The target was an Arm DNA-binding domain-containing protein from Ligilactobacillus salivarius, with the sequence: MATFRKYKTKKGMLWRYQILVGTDTVTGKRKYKTKGGFYTKKETKLAADEVEKKINNPNFLDNENITFGEVYERWIANYKLTVKESSFYIIEIQYKSKILPILGNKKINQITTIECQDLINYWYSIPLKNYKVIFNLVTRIFKYAKQLNSSK

The starting binder was a nanobody: QVQLVESGGGLVQAGGSLRLSCAASGRTFDIITMGWFRQAPGKEREFVAAINRVLGTTYYADSVKGRFTISRDNAKNTVYLQMNSLKPEDTAVYYCAANDNAYDPRTGYETAKYWGQGTQVTVSS

The predicted pose of the binder on its target:
């Protein structure tokens, strides 16, 4: 459910909402969507109601705002059902240690080819011997996001 | 451990420019995000700008967009804050900050893990 709060600015008192949207896959903390700049509580509630409708839709995939980490959470939940526990744990550790700290909070549609090349160059430079294998794990998430959009 | 050292602060007239530098030393490969916070007398510390060192993604507070530019030199483990069109309200102690996670610092998910000592910026009218 949304919460509503007033806050002080140079323009006077404004309103914001906060909606619980999930758990941060990198830190394990609760993740909220917050938006402010509204002049009345009524306007704020109307905006929050629209967001809640989208979030509560079981087939909802907001391509403009969904992060790499959020797509990963959907993918890994399904992947867990298809593999042995030891194989799952190995893959999960690679995402949590090598990929999510860098990409997890980035909106997936804003990750460019240039940024992917910079990521590969970074892994090569530290060095990460298996960087090609790790990048294949990144491409799995991109492919999954594309499949989700196609199958709506 | 990571140590952060700021430089480039000073006194400047309104409308002027300064460039801050923050050099990181120690275990710097673990540092994903570097950036700047500032604290004016009697005010809470506020976010200014940040950069994801791996991806190059930048973030700015609304109050500095268009005037400040954050950049990186990963070979030197250094980030820069070019501050143009300075105003008296930009007067503050500027702190370099770093974190081993890439998230938007404006959302307040986590405070930065590493902090510099701060450098004074004073903008006279």

Residues are numbered sequentially along each chain, not by an antibody convention. Structures and changes in binding were all predicted by computation, and none was measured experimentally.

The site was largely helical, with a hydrophobic patch (target P101, I102, L103, L119, Y122 and I126) beside acidic E115 and a polar loop (N105 to K107). In CDR1, binder F29 and I32 lay against target I126 and I102, respectively. In CDR2, binder V54 and L55 covered much of the patch, while T57 hydrogen-bonded to target K106 and E115. In CDR3, binder A102 met target P101 and I102, and binder Y103 rested on target N105. Each trial modified the working design, the best obtained up to that point.

The first trial combined N101->L, P105->E and Y109->I in CDR3, and predicted affinity was lower. Binder N101 had grazed target P101, and the other two had no steady partner. The variant could not be placed with confidence, and these sparse contacts did not explain the loss.

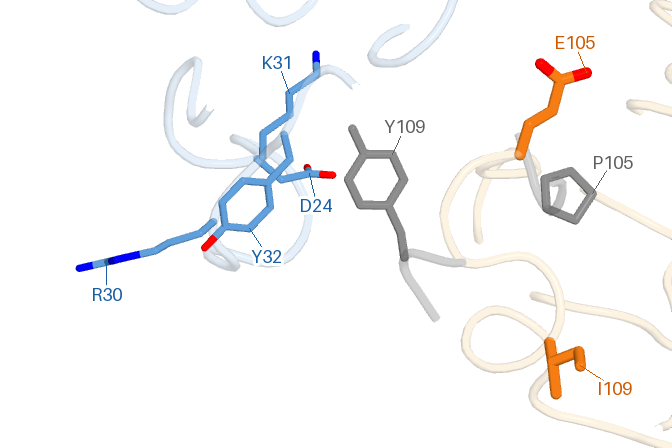
Y109->I and P105->E overlaid on the earlier pose, with old side chains in gray, new ones in orange and target D24, R30, K31 and Y32 in blue. Each close-up shows one of several predicted models, with close polar atoms joined by dashes; the text goes by what most predictions agree on, which may be fewer bonds.

With V54->W in CDR2, the modelled interaction became much weaker. The valine had nestled among target I102, L119 and Y122, whereas the tryptophan variant had no reliable binding position. The indole was probably too large for this space, despite being hydrophobic.

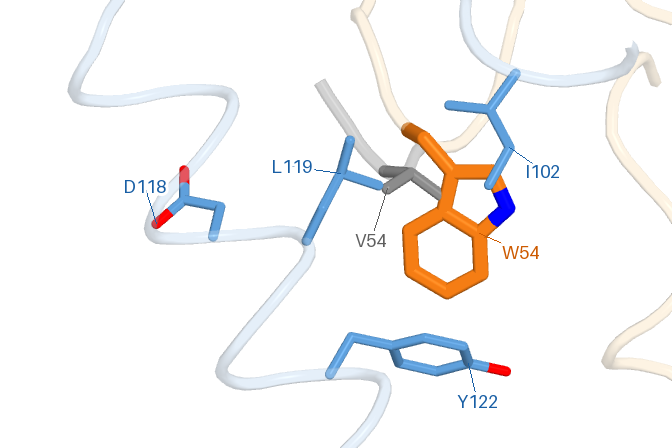
V54->W with target I102, D118, L119 and Y122.

The neighbouring substitution L55->H was predicted to be severely damaging. The leucine had lain against target I102, L103 and E115, and with histidine the pose became uncertain. A flat, polar ring presumably suited the two aliphatic partners poorly.

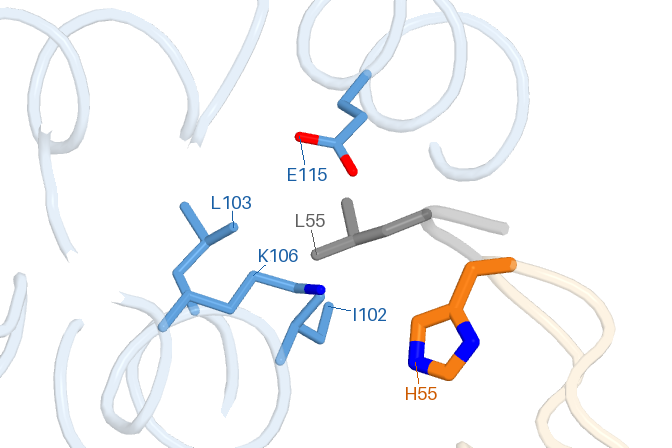
L55->H with target I102, L103, K106 and E115.

Together, the CDR3 substitutions D100->V, A102->I and Y109->S gave a predicted loss. Binder D100 had brushed target P101, while binder A102 had shared a backbone hydrogen bond with that proline and touched target I102. No dependable pose emerged. Isoleucine may have crowded this close approach, but its effect was not isolated.

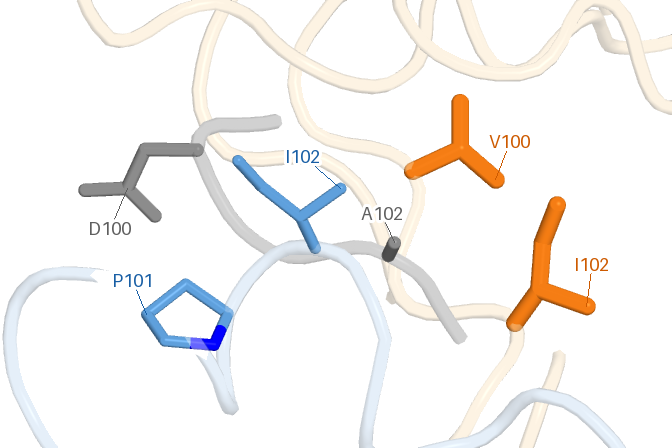
A102->I and D100->V overlaid on the earlier pose, with target P101 and I102.

Next, F29->L in CDR1 was combined with P105->E and T111->S in CDR3, and predicted affinity was higher. Binder L29 retained the backbone hydrogen bond to target Y122 and the contact with I126. Binder E105 lightly touched target K107 and Q110, while binder S111 remained without a partner. The pose shifted, letting binder D104 form a salt bridge with target K31 and meet target N105, although it also neared the like-charged target D24. No single substitution could be credited, and all three entered the working design.

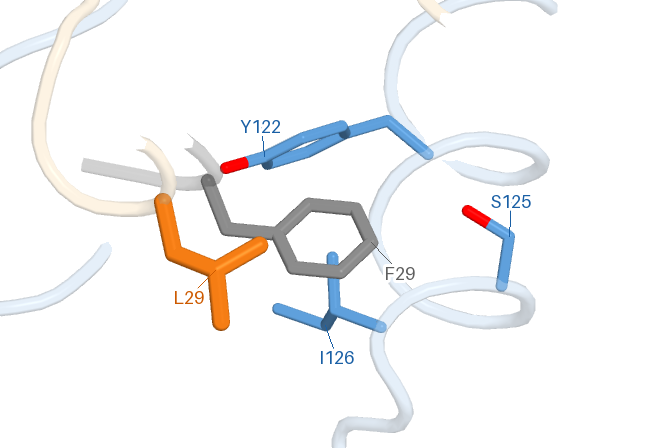
F29->L with target Y122, S125 and I126.

I32->R in CDR1 produced a large predicted loss. The isoleucine had covered target P101 and I102, and the arginine variant could not be positioned reliably. Burying a long, charged side chain against this nonpolar surface was probably costly.

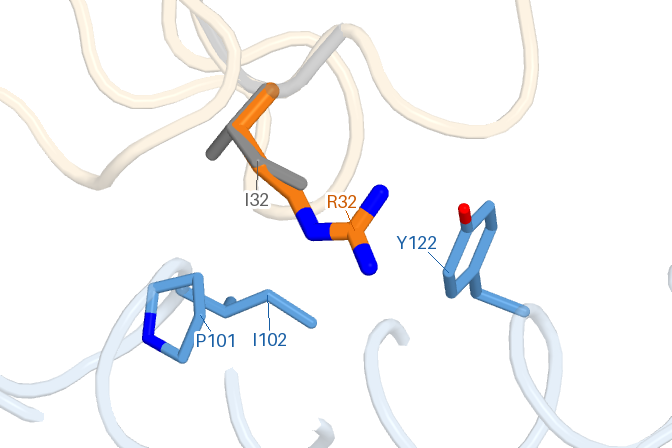
I32->R overlaid on the earlier pose, with target P101, I102 and Y122.

A102->G in CDR3 was predicted to be advantageous and was carried forward. Glycine gave up alanine's contact with target I102 but kept the backbone hydrogen bonds to target P101 and N105. Binder D104 also ceased to sit close to target D24. Removing the methyl group may have let the loop settle and eased that repulsion.

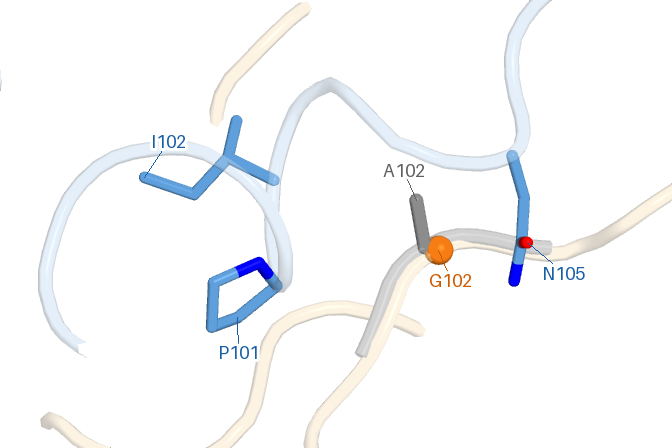
A102->G with target P101, I102 and N105.

The adjacent Y103->F was predicted to be tolerated, leaving the working design unchanged. Both rings only skimmed target N105, suggesting that the hydroxyl contributed little.

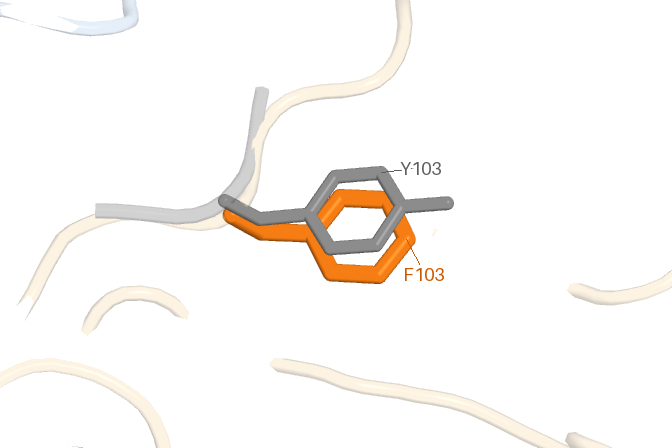
Y103->F, with no target residue close enough to be drawn.

After E110->F in CDR3, the modelled interaction grew stronger, and this variant became the working design. Neither side chain steadily contacted the target, so the effect appeared indirect. In a shifted pose, binder L55 and E105 both met target K106, and E105 formed a backbone-to-backbone hydrogen bond with target N105. In exchange, binder T57 lost its hydrogen bond to target K106, and binder E105 its salt bridge to target K107. The contacts did not reveal why the binder moved.

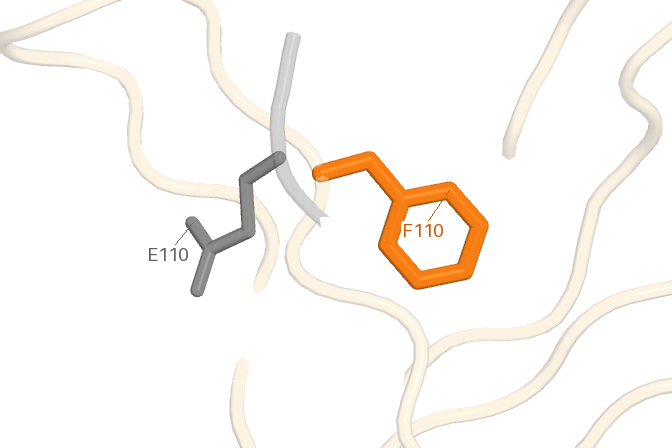
E110->F with the old binder overlaid on the new pose and no target residue close enough to be drawn.

Predicted affinity after E105->S in CDR3 was far lower. Besides its backbone bond to target N105, the glutamate had lain along target K106 and K107, forming a salt bridge with the former and a hydrogen bond to the backbone of the latter. Serine held no steady contact. The pose changed, breaking the salt bridges from binder framework residue R72 to target D118 and from binder R106 to target E70. Contacts gained by binder T57, N101 and Y103 apparently did not compensate.

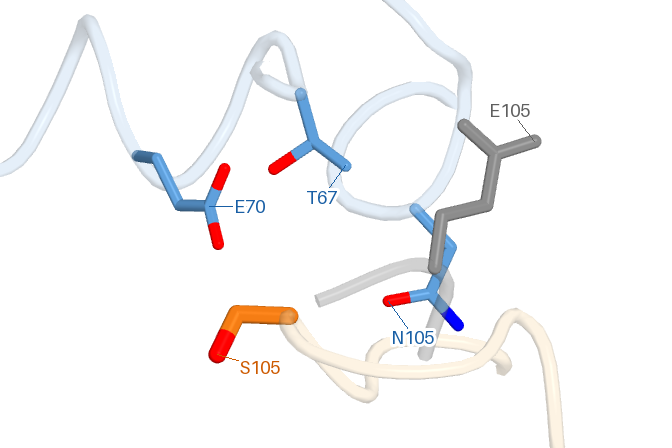
E105->S with the old binder overlaid on the new pose, showing target T67, E70 and N105.

I32->V in CDR1 left predicted affinity about the same and was not adopted. Valine, like isoleucine, sat against target P101 and I102, so a slightly smaller aliphatic group seemed sufficient.

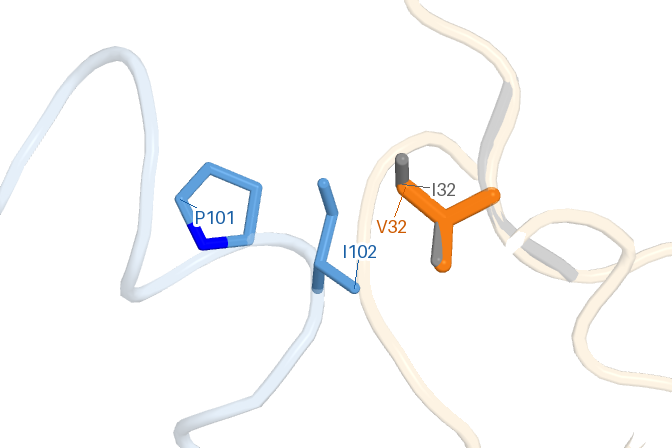
I32->V with the old binder overlaid on the new pose, showing target P101 and I102.

In CDR2, N52->V was predicted to be highly damaging. The asparagine had hydrogen-bonded to the backbone of target I102. A valine side chain cannot make that bond, which may explain why the variant lacked a well-defined pose.

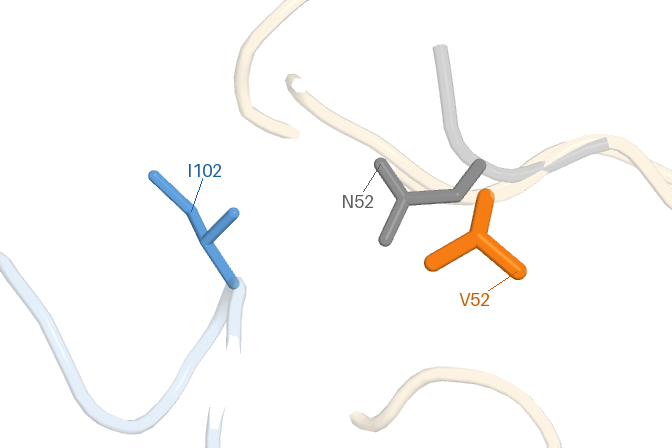
N52->V overlaid on the earlier pose, with target I102.

Combining T57->H and Y59->E in CDR2 with E105->A in CDR3 made the modelled interaction far weaker. Binder T57 had hydrogen-bonded to target E115, binder Y59 had just reached target K106, and the glutamate had gripped the target's polar loop. The variant's placement was uncertain. Losing the glutamate was a plausible cause, given the serine result, but the other substitutions may have contributed.

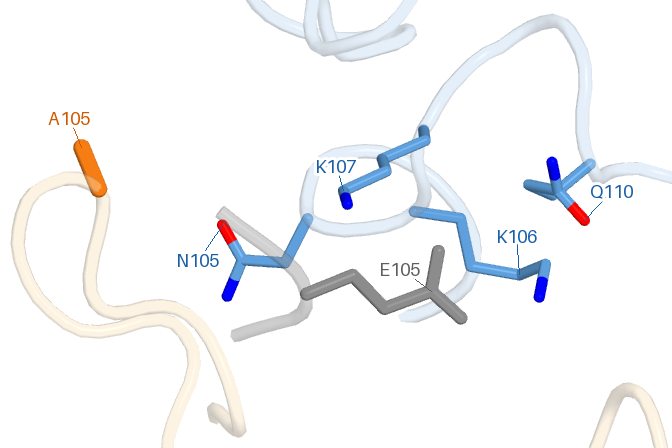
E105->A overlaid on the earlier pose, with target N105, K106, K107 and Q110.

The charge reversal E105->K brought a large predicted loss. The lysine left the target's polar loop, probably repelled by K106 and K107, and paired with target E73 instead. As with serine, the pose shifted and binder R72 and R106 lost their salt bridges. The new ion pair thus seemed a poor exchange for the network around the glutamate.

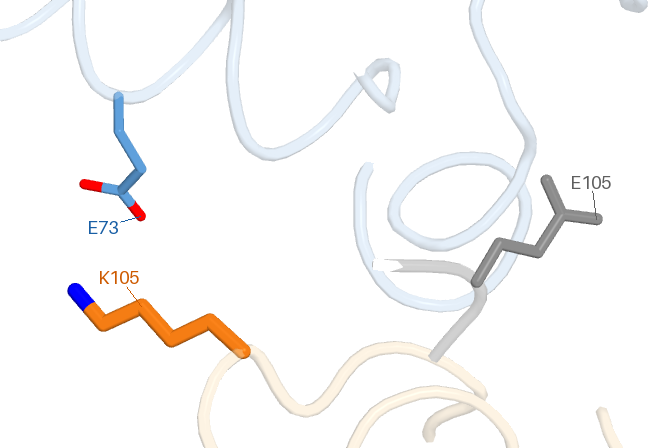
E105->K with the old binder overlaid on the new pose, showing target E73.

T57->W in CDR2 lowered predicted affinity. Tryptophan retained a hydrogen bond to target E115 and added packing against target L103, K106, I111 and E115. However, binder L55 traded target L103 for D118 and L119, binder V54 lost target L119, and binder L29 lost its hydrogen bond to target Y122. The larger ring appeared to gain its contacts by displacing others.

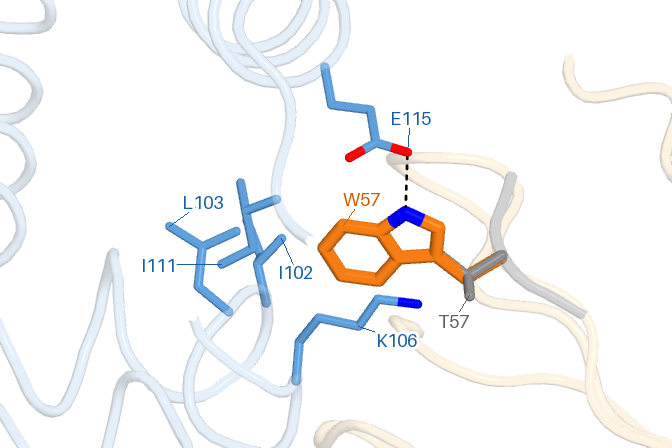
T57->W with the old binder overlaid on the new pose, showing target I102, L103, K106, I111 and E115.

The best design overall carried F29->L, A102->G, P105->E, E110->F and T111->S. Its predicted affinity was far higher than that of the starting nanobody, and its interface was modelled with moderate confidence.

Its sequence was: QVQLVESGGGLVQAGGSLRLSCAASGRTLDIITMGWFRQAPGKEREFVAAINRVLGTTYYADSVKGRFTISRDNAKNTVYLQMNSLKPEDTAVYYCAANDNGYDERTGYFSAKYWGQGTQVTVSS

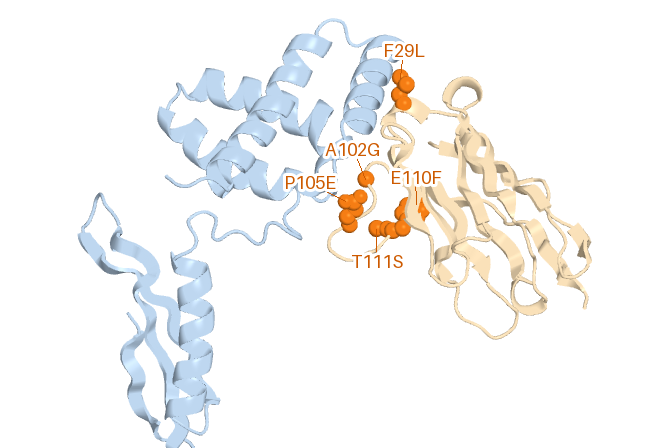
The final complex, with the target in pale blue, the binder in pale orange and side chains that differ from the start as orange spheres.

Overall, the predictions favored a binder that covered the hydrophobic patch around target I102 with modest aliphatic side chains: isoleucine or valine at binder position 32, valine at 54 and leucine at 55, with L29 reaching target Y122 and I126. Around this core they favored compact polar residues, binder N52 for the target I102 backbone and binder T57 for target E115, and glycine at binder position 102, where the backbones met. Glutamate was preferred at binder position 105, facing the target's lysine-bearing loop, in a pose that paired binder R72 and R106 with target D118 and E70. Phenylalanine at binder position 110 appeared to help indirectly. The binder changes to avoid, by these predictions, were charge or polarity at 32 and 55, bulky rings at 54 and 57, loss of the hydrogen bond at 52, and a short or positively charged side chain at 105.